The target is the bacterial tRNA-specific adenosine deaminase, and the binder is an 84-residue minibinder.

Target sequence: MRASWDEYFMQIAEIVKTRSTCLRRQVGAVIVKDNRIITTGYNGAPSGLKHCTELGGCERERLGVPSGQRHELCRALHAEQNAIIQAAKLGISTDGGTIYITLQPCVICSKMLINAGIKRIVHKGEYPDELSQKILAEAEIEITVMPD
Starting binder sequence: GFEEEMEELFSEAERKVEEYAEENDVDEADADELLDQLKFMRKNFKKAAKLPGFEEDSEEAKFEKDENAEIADFALRKFREENQ

The two are predicted to dock like this:
């Protein structure tokens, strides 16, 4: 029996996740249209900068910042951000796409996904925060939460 | 180089799909679906390799090669499991 397409592409997002260079949390993302992988992304430093793995540690931890604070000090981009940016670099439209993410999107990424034309989000982890749920519903984006 | 290695990776994966489908009488639509995925991935790596700032000896290029190889292998394995 064929596994569902959601299971198939989420497993690919898990493969992408293994390439993450963040020491605290690894995330993978895959944008799909017509059962074709448009782009992939994992959280990591911008191109040309050293990743946390190359620096031997997380900058926020090095500075002693408490968990959950000063996220602007993290040099890494989110997996979904990198997937959208890669599509832009390749000149490939994400409009009408489905994104598979191994963790729930935050409010900022949710806004970016809306403007990228994503119509469906399939993710693992928890439900998005209340504001993310509200704006995604207003944008009529379908959300599927898959069990871990 | 890098581009030649990636072309060989995708060409071999496509050949394996075609051989398996012929040997096992797999529905043409199912085989074409995977072949289409692989061809699209091949097209995308060629675009990426031509972008300004791409360096084939970089860790990023190595990650791209390893990622594509692992995805192609996964896709082929699932195709065989679904059509055995």
């Amino acid at each position: 029996m064929r596994a569902s397409w959601d299971e198939y592409f989420m497993q690919i997002a898990e493969i992408v996740k293994t390439r993450s260079t963040c020491l605290r949390r690894q995330v993978g993302a895959v944008i799909v249209k017509d059962n074709r992988i448009i782009t992939t992304g994992y959280n990591g430093a911008p191109s040309g900068l050293k990743h946390c793995t190359e620096l031997g540690g997380c900058e926020r931890e090095r500075l002693g910042v408490p968990s959950g604070q000063r996220h602007e000090l993290c040099r890494a981009l989110h997996a979904e951000q990198n997937a959208i940016i890669q599509a832009a670099k390749l000149g490939i439209s994400t409009d009408g796409g489905t994104i598979y993410i191994t963790l729930q999107p935050c409010v900022i990424c949710s806004k970016m996904l809306i403007n990228a034309g994503i119509k469906r989000i399939v993710h693992k982890g928890e439900y998005p925060d209340e504001l993310s749920q509200k704006i995604l519903a207003e944008a009529e984006i379908e959300i599927t939460v898959m069990p871990d | 180089g890098f581009e030649e290695e990636m072309e060989e990776l995708f060409s071999e994966a496509e050949r394996k799909v075609e051989e398996y489908a012929e040997e096992n009488d797999v529905d043409e639509a199912d085989a074409d679906e995977l072949l289409d995925q692989l061809k699209f991935m091949r097209k995308n790596f060629k675009k990426a390799a031509k972008l300004p700032g791409f360096e084939e000896d970089s860790e990023e290029a190595k990650f791209e090669k390893d990622e594509n190889a692992e995805i192609a292998d996964f896709a082929l394995r699932k195709f065989r499991e679904e059509n055995q």

The structures and binding outcomes below were all computed, the outcomes being judged from the interfaces of predicted complexes; nothing was measured.

The first variant carried three replacements in the starting design: F40→N and N44→D on the binder's second helix, and E60→N on its third. F40 had packed against R36, I37 and I38 of a target strand, N44 had hydrogen-bonded to the backbone of I38, and E60 had made only slight contact with S47, G48 and H51. Together, the replacements were predicted to make binding much weaker, and the starting design was kept. The complex was no longer placed with confidence, so there were no new contacts to read. Loss of the large hydrophobic side chain at 40 probably contributed, though the three changes cannot be separated.

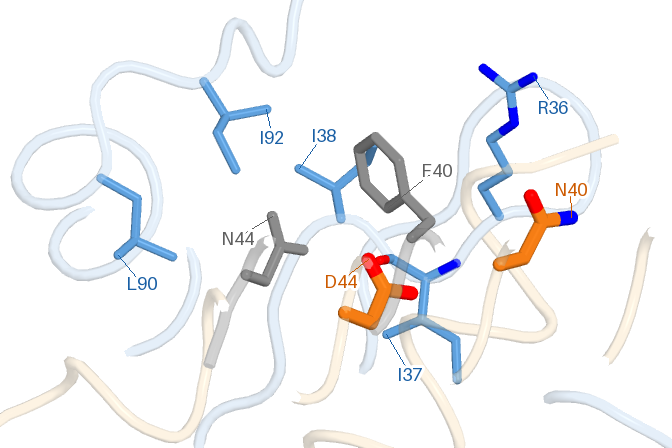
Close-up of F40→N and N44→D, with the variant laid onto the earlier design's pose, near target residues R36, I37, I38, L90 and I92; old side chains are gray, new ones orange and target residues blue. Throughout, dashed lines are the polar contacts of just the one model drawn; the text goes by what most predictions agree on, which may be fewer bonds.

The next variant combined A48→M on helix 2 with D66→E and E70→L on helix 3. A48 had lightly touched target residues Q86 and L90, D66 had hydrogen-bonded to R19 through its backbone, and E70 had packed on I15 and formed a salt bridge with R19. For these replacements and binding to the target, the predicted direction was upward, and the variant became the best design so far. E66 now packed on R19 and paired with it through its side chain, L70 kept only the packing on I15, and M48 still made light contact. The new charge pair at 66 may have helped, but the gain belongs to the set.

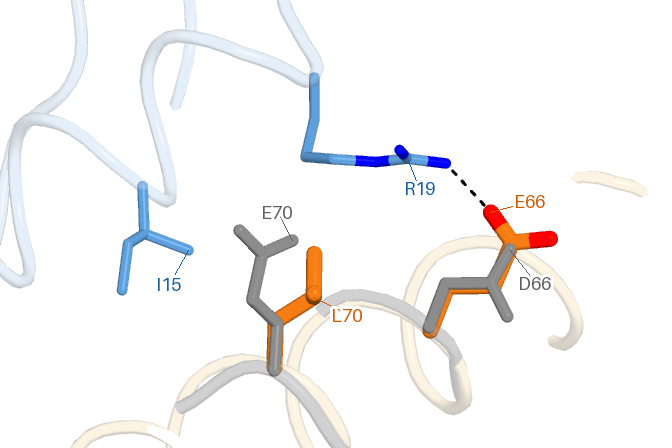
Close-up of D66→E and E70→L, with target residues I15 and R19.

F40→L, F63→D and K78→A were then introduced together. F40 still covered R36, I37 and I38; F63, on helix 3, lightly touched R19 and Y42; and K78, near the end of the same helix, packed on Y8. The model left the interface with the target about as strong as before, so the variant was not carried forward. L40 packed on R36 alone, and A78 stayed against Y8, while D63 gained a salt bridge with R19 and a hydrogen bond to Y42. Gains at 63 may have offset losses at 40.

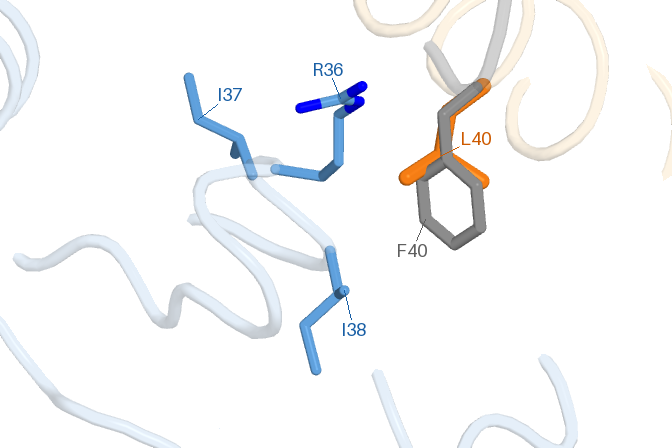
Close-up of F40→L, with target residues R36, I37 and I38.

A single replacement followed, E67→L on helix 3. E67 had packed on V16 and T40 and hydrogen-bonded to T40. The predicted affinity was flagged as down, by a wide margin, and the best design so far was unchanged. L67 kept V16 but lost T40, and E33 and Q37 elsewhere on the binder lost hydrogen bonds to N35. Leucine cannot replace the hydrogen bond made by glutamate's side chain, which is a likely part of the cost.

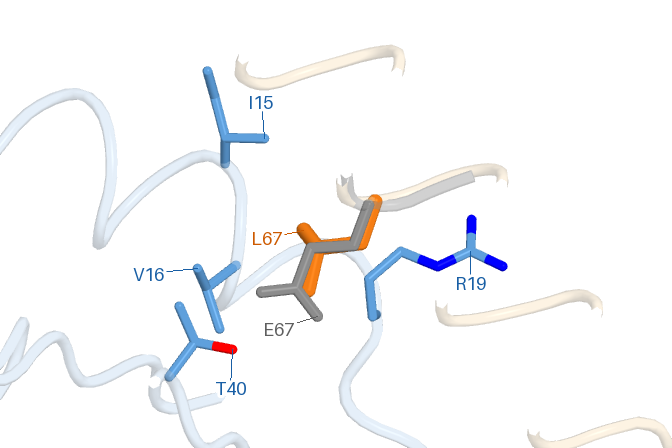
Close-up of E67→L, with target residues I15, V16, R19 and T40.

Three helix 2 positions changed in the next variant: L34→M, F40→D and N44→F. L34 had only brushed Y8, F40 had packed on R36, I37 and I38, and N44 had hydrogen-bonded to the backbone of I37 and I38. Carrying these replacements, the binder was expected to attach far less firmly, and it was set aside. No confident placement remained. A charged aspartate is a poor substitute for phenylalanine beside two isoleucines, which may explain some of the loss.

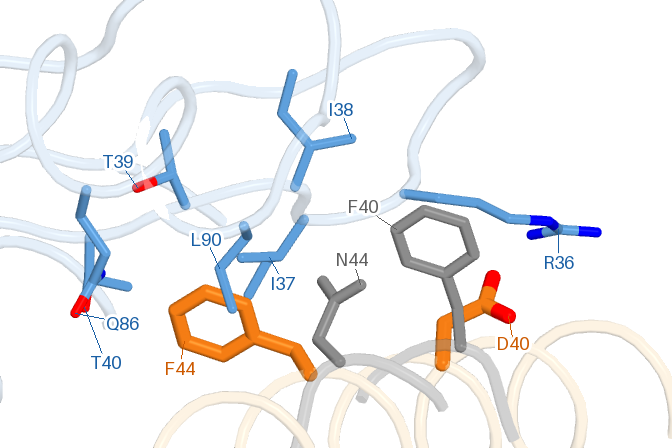
Close-up of F40→D and N44→F, with target residues R36, I37, I38, T39, T40, Q86 and L90.

N44→E, E66→K and L70→R came next. N44 held the backbone of I37 and I38, E66 paired with R19, and L70 packed on I15. The prediction was much weaker binding, and the best design so far stood. The pose was again uncertain. Two new positive charges near R19 would be expected to repel it, although N44→E may also have contributed.

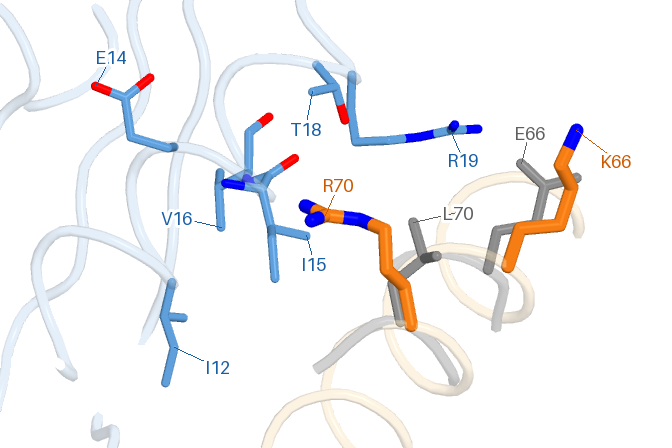
Close-up of E66→K and L70→R, with the variant laid onto the earlier design's pose, near target residues I12, E14, I15, V16, T18 and R19.

L70→E was tested alone, returning position 70 to glutamate. L70 had packed on I15. For this replacement and binding to the target, the predicted direction was neither up nor down, and L70 was retained. E70 still packed on I15 and regained a salt bridge with R19. With E66 already paired to that arginine, a second acid may add little.

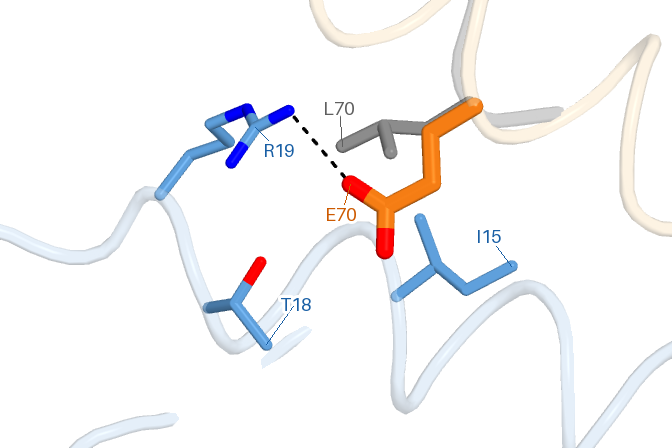
Close-up of L70→E, with target residues I15, T18 and R19.

L51→Y, in a loop, was combined with E60→Q and E64→N on helix 3. L51 had lightly touched K89 and L90, E60 had brushed S47 and G48, and E64 had hydrogen-bonded to Q86. The model indicated a greatly weakened interface, and the variant was not adopted. Y51 packed on K89, Q60 made light contact with S47 and K89, and N64 had no steady contact. The hydrogen bond from E33 to N35 also disappeared. These modest changes do not explain so large a drop.

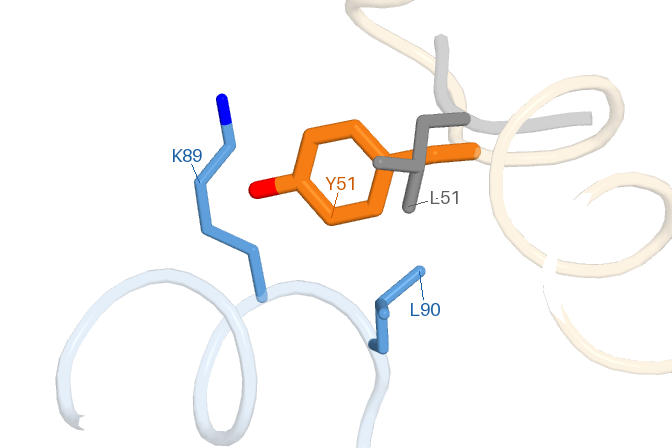
Close-up of L51→Y, with target residues K89 and L90.

V26→P, Q37→Y and F74→L were made together. V26, in a loop, had no steady target contact. Q37, on helix 2, hydrogen-bonded to Y8 and to the backbone of N35, while F74, on helix 3, packed across Y8, Q11, I12 and I15. The predicted affinity was flagged as sharply down, leaving the best design so far in place. Y37 packed on R36 without either hydrogen bond, L74 reached only I12, and D36 lost its salt bridge with R36. Leucine's smaller side chain may account for the narrower packing at 74, but the three effects remain tangled.

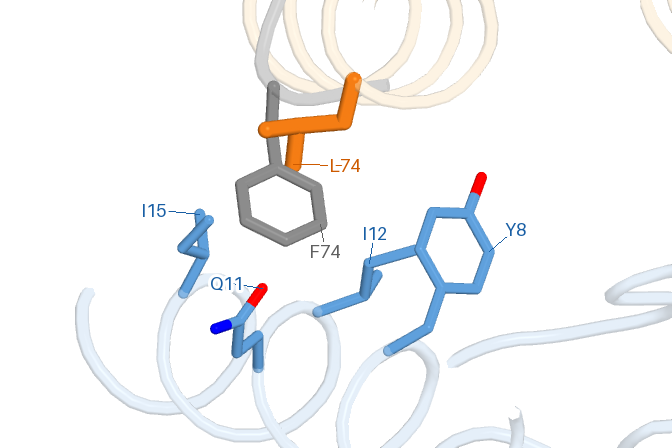
Close-up of F74→L, with target residues Y8, Q11, I12 and I15.

F40→L returned in another combination, with L51→A and K78→M. The original residues packed on R36, I37 and I38 (F40), lightly touched K89 and L90 (L51), and packed on Y8 (K78). With these replacements, the binder was expected to hold the target far less firmly, and it was rejected. Without a confident pose, the contacts cannot assign the loss. Two of the replacements do reduce hydrophobic bulk.

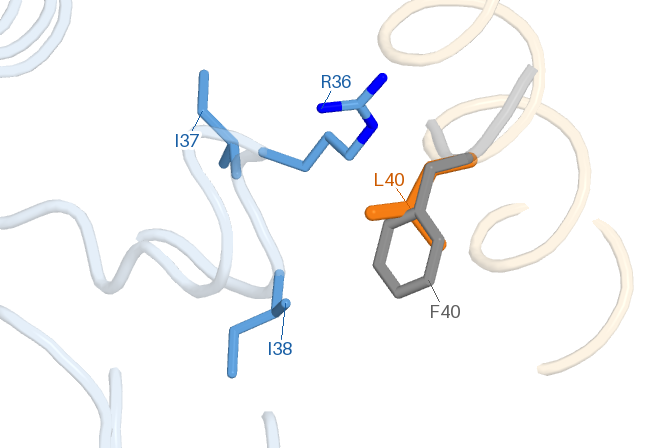
Close-up of F40→L, with target residues R36, I37 and I38.

F63→D was next examined by itself. F63 had made only light contact with R19 and Y42. The replacement was predicted to make binding stronger, and D63 was carried forward in the new best design so far. D63 formed a salt bridge with R19, hydrogen-bonded to Y42 and packed on it. An acid suits the positively charged arginine, a likely reason for the gain.

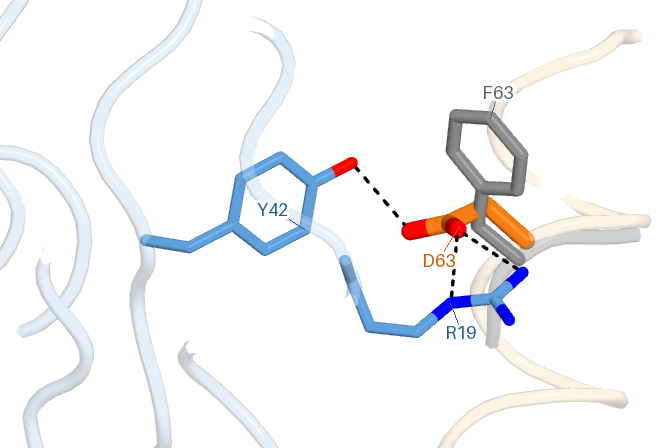
Close-up of F63→D, with target residues R19 and Y42.

On that background, F40→V and N44→A were joined by E64→Q. F40 packed on R36, I37 and I38, N44 now packed on I92, and E64 hydrogen-bonded to Q86. For this set and binding to the target, the predicted direction was steeply downward, and none of it was kept. V40 reached only R36, A44 barely met L90 and I92, and Q64 preserved its hydrogen bond. Smaller side chains at 40 and 44 probably left less packing.

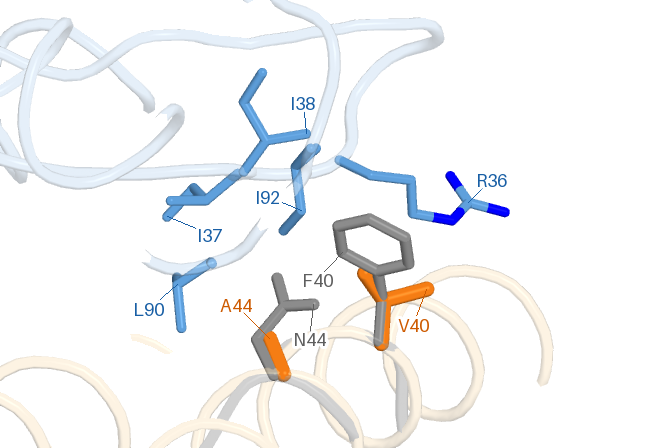
Close-up of F40→V and N44→A, with target residues R36, I37, I38, L90 and I92.

E33→D on helix 2 was combined with D63→S and E66→A on helix 3. E33 had packed on W5 and hydrogen-bonded to N35, while D63 and E66 both formed salt bridges with R19. The model predicted a weakened interface, and the best design so far did not change. D33 lost steady contact, S63 kept only the hydrogen bond to Y42, and A66 barely touched R19. Removing both negative charges facing R19 is a plausible cause.

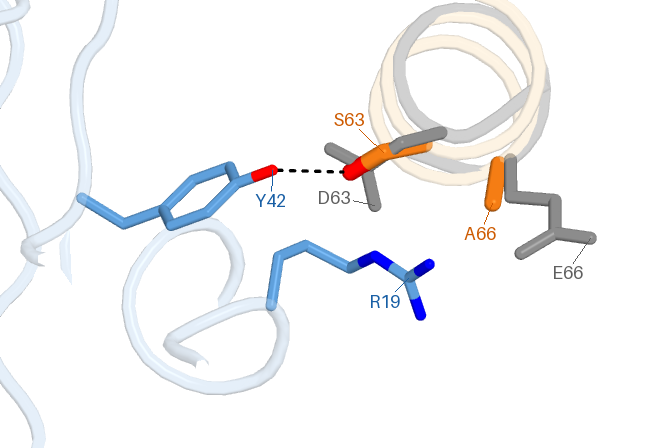
Close-up of D63→S and E66→A, with target residues R19 and Y42.

F74→A was a lone replacement. F74 had packed on Y8, Q11, I12 and I15. The predicted affinity was flagged as far down, and phenylalanine was retained. A74 made only slight contact with Y8, I12 and I15. Alanine is too small to replace the aromatic ring's broad hydrophobic surface, the likeliest reason for the loss.

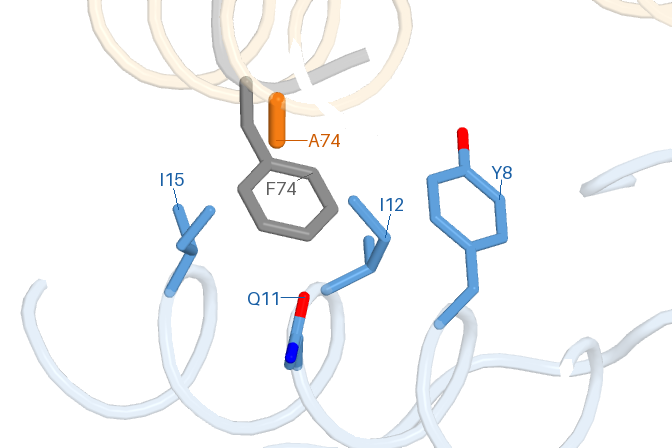
Close-up of F74→A, with target residues Y8, Q11, I12 and I15.

L34→F, E64→Q and E67→D formed the next variant. L34 lightly touched Y8, E64 hydrogen-bonded to Q86, and E67 packed on V16 and R19 while hydrogen-bonding to T40. Carrying them, the binder was expected to attach less firmly, and it was not taken further. F34 packed on Y8 and Q64 kept its bond, but D67 exchanged its V16 and T40 contacts for a salt bridge with R19, and D63 lost Y42. Aspartate's shorter side chain may explain the loss of T40.

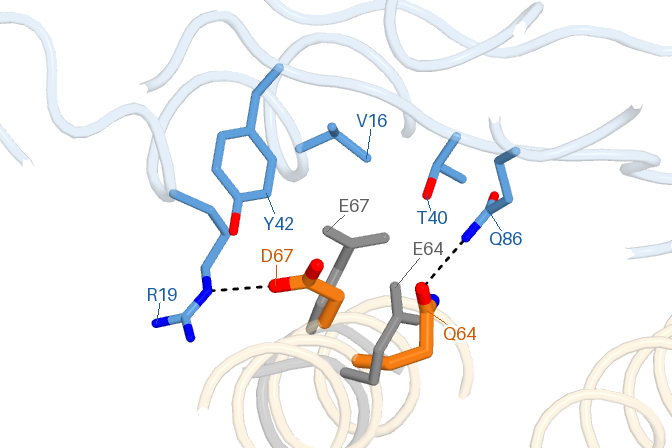
Close-up of E64→Q and E67→D, with target residues V16, R19, T40, Y42 and Q86.

N44→V was then combined with D63→Y and E67→F. N44 packed on I92, D63 paired with R19 and contacted Y42, and E67 touched V16 and R19 and hydrogen-bonded to T40. Binding was predicted to become much weaker, so the best design so far was kept. Y63 packed on R19 and Y42 and hydrogen-bonded to T40, F67 packed on I12, V16 and T40, and V44 made only light contacts. Extra aromatic packing apparently did not compensate for the lost acids.

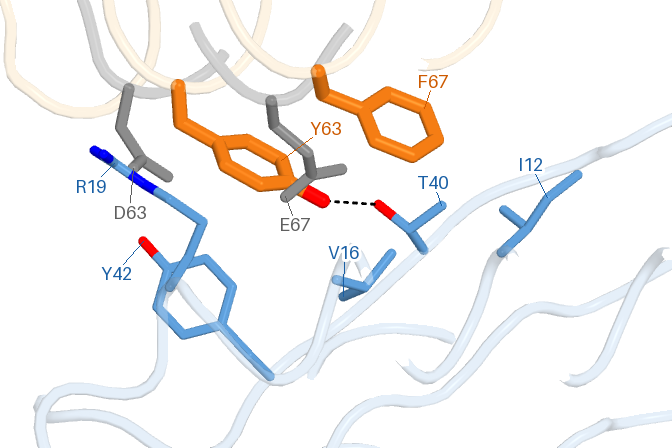
Close-up of D63→Y and E67→F, with target residues I12, V16, R19, T40 and Y42.

D25→G, in a loop, was made with L34→I and F45→S on helix 2. D25 and F45 had no steady target contact, and L34 only brushed Y8. For the set and binding to the target, the predicted direction was upward, and all three replacements were carried forward. I34 lightly touched W5 and Y8, while E33 gained a salt bridge with R2 and Q37 packed on Y8 and F9. The contacts do not show which replacement mattered.

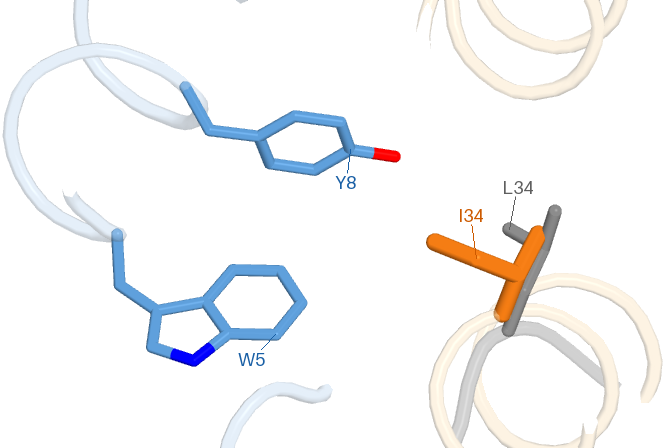
Close-up of L34→I, with target residues W5 and Y8.

E33→L, E66→L and K78→R were introduced into that design. E33 packed on W5 and paired with R2, E66 packed on and paired with R19, and K78 packed on Y8. The model predicted a weaker interface, and the replacements were not adopted. L33 and L66 kept their packing but lost both salt bridges, whereas R78 kept Y8 and gained a hydrogen bond to Q11. Losing two charge pairs probably outweighed that gain.

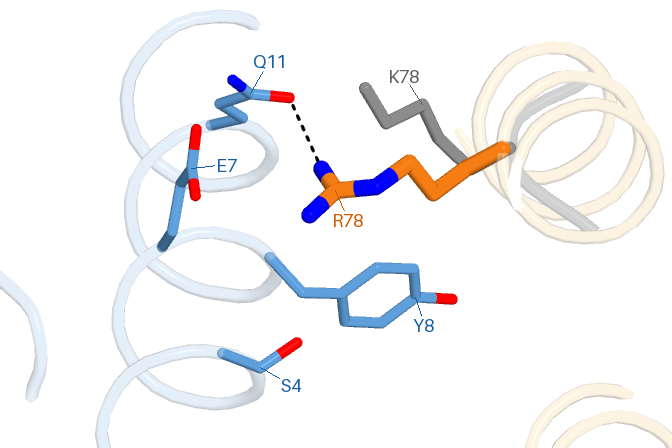
Close-up of K78→R, with target residues S4, E7, Y8 and Q11.

The overall best was therefore the design carrying D25→G, L34→I, F45→S, A48→M, F63→D, D66→E and E70→L, predicted to bind far better than the starting design.

Final binder sequence: GFEEEMEELFSEAERKVEEYAEENGVDEADADEILDQLKFMRKNSKKMAKLPGFEEDSEEAKDEKEENALIADFALRKFREENQ

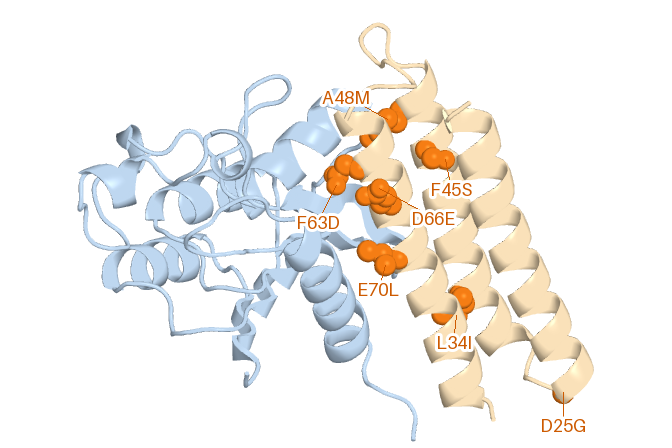
The whole final complex, with the target pale blue, the binder pale orange and the side chains that differ from the start shown as orange spheres.

The predictions favor a binder that sets acids against the target's arginines: D30 and E33 toward R2, D36 toward R36, and D63 and E66 toward R19. The clearest evidence is at 63, where aspartate helped on its own; a positive charge facing R19 is best avoided. Position 74 needs a large aromatic side chain over Y8, Q11, I12 and I15, since alanine alone was costly. Position 67 favors glutamate, which can reach T40 while packing on V16; leucine alone was costly there. Position 70 tolerated either leucine or glutamate. Phenylalanine at 40 and asparagine at 44 appear worth keeping against the I37 and I38 strand, but their substitutes were tested only in combinations, so that advice is less certain. The same caution applies to Q37, L51 and K78, and to the benefit of the replacements at 25, 34, 45 and 48, which had little or no direct contact with the target.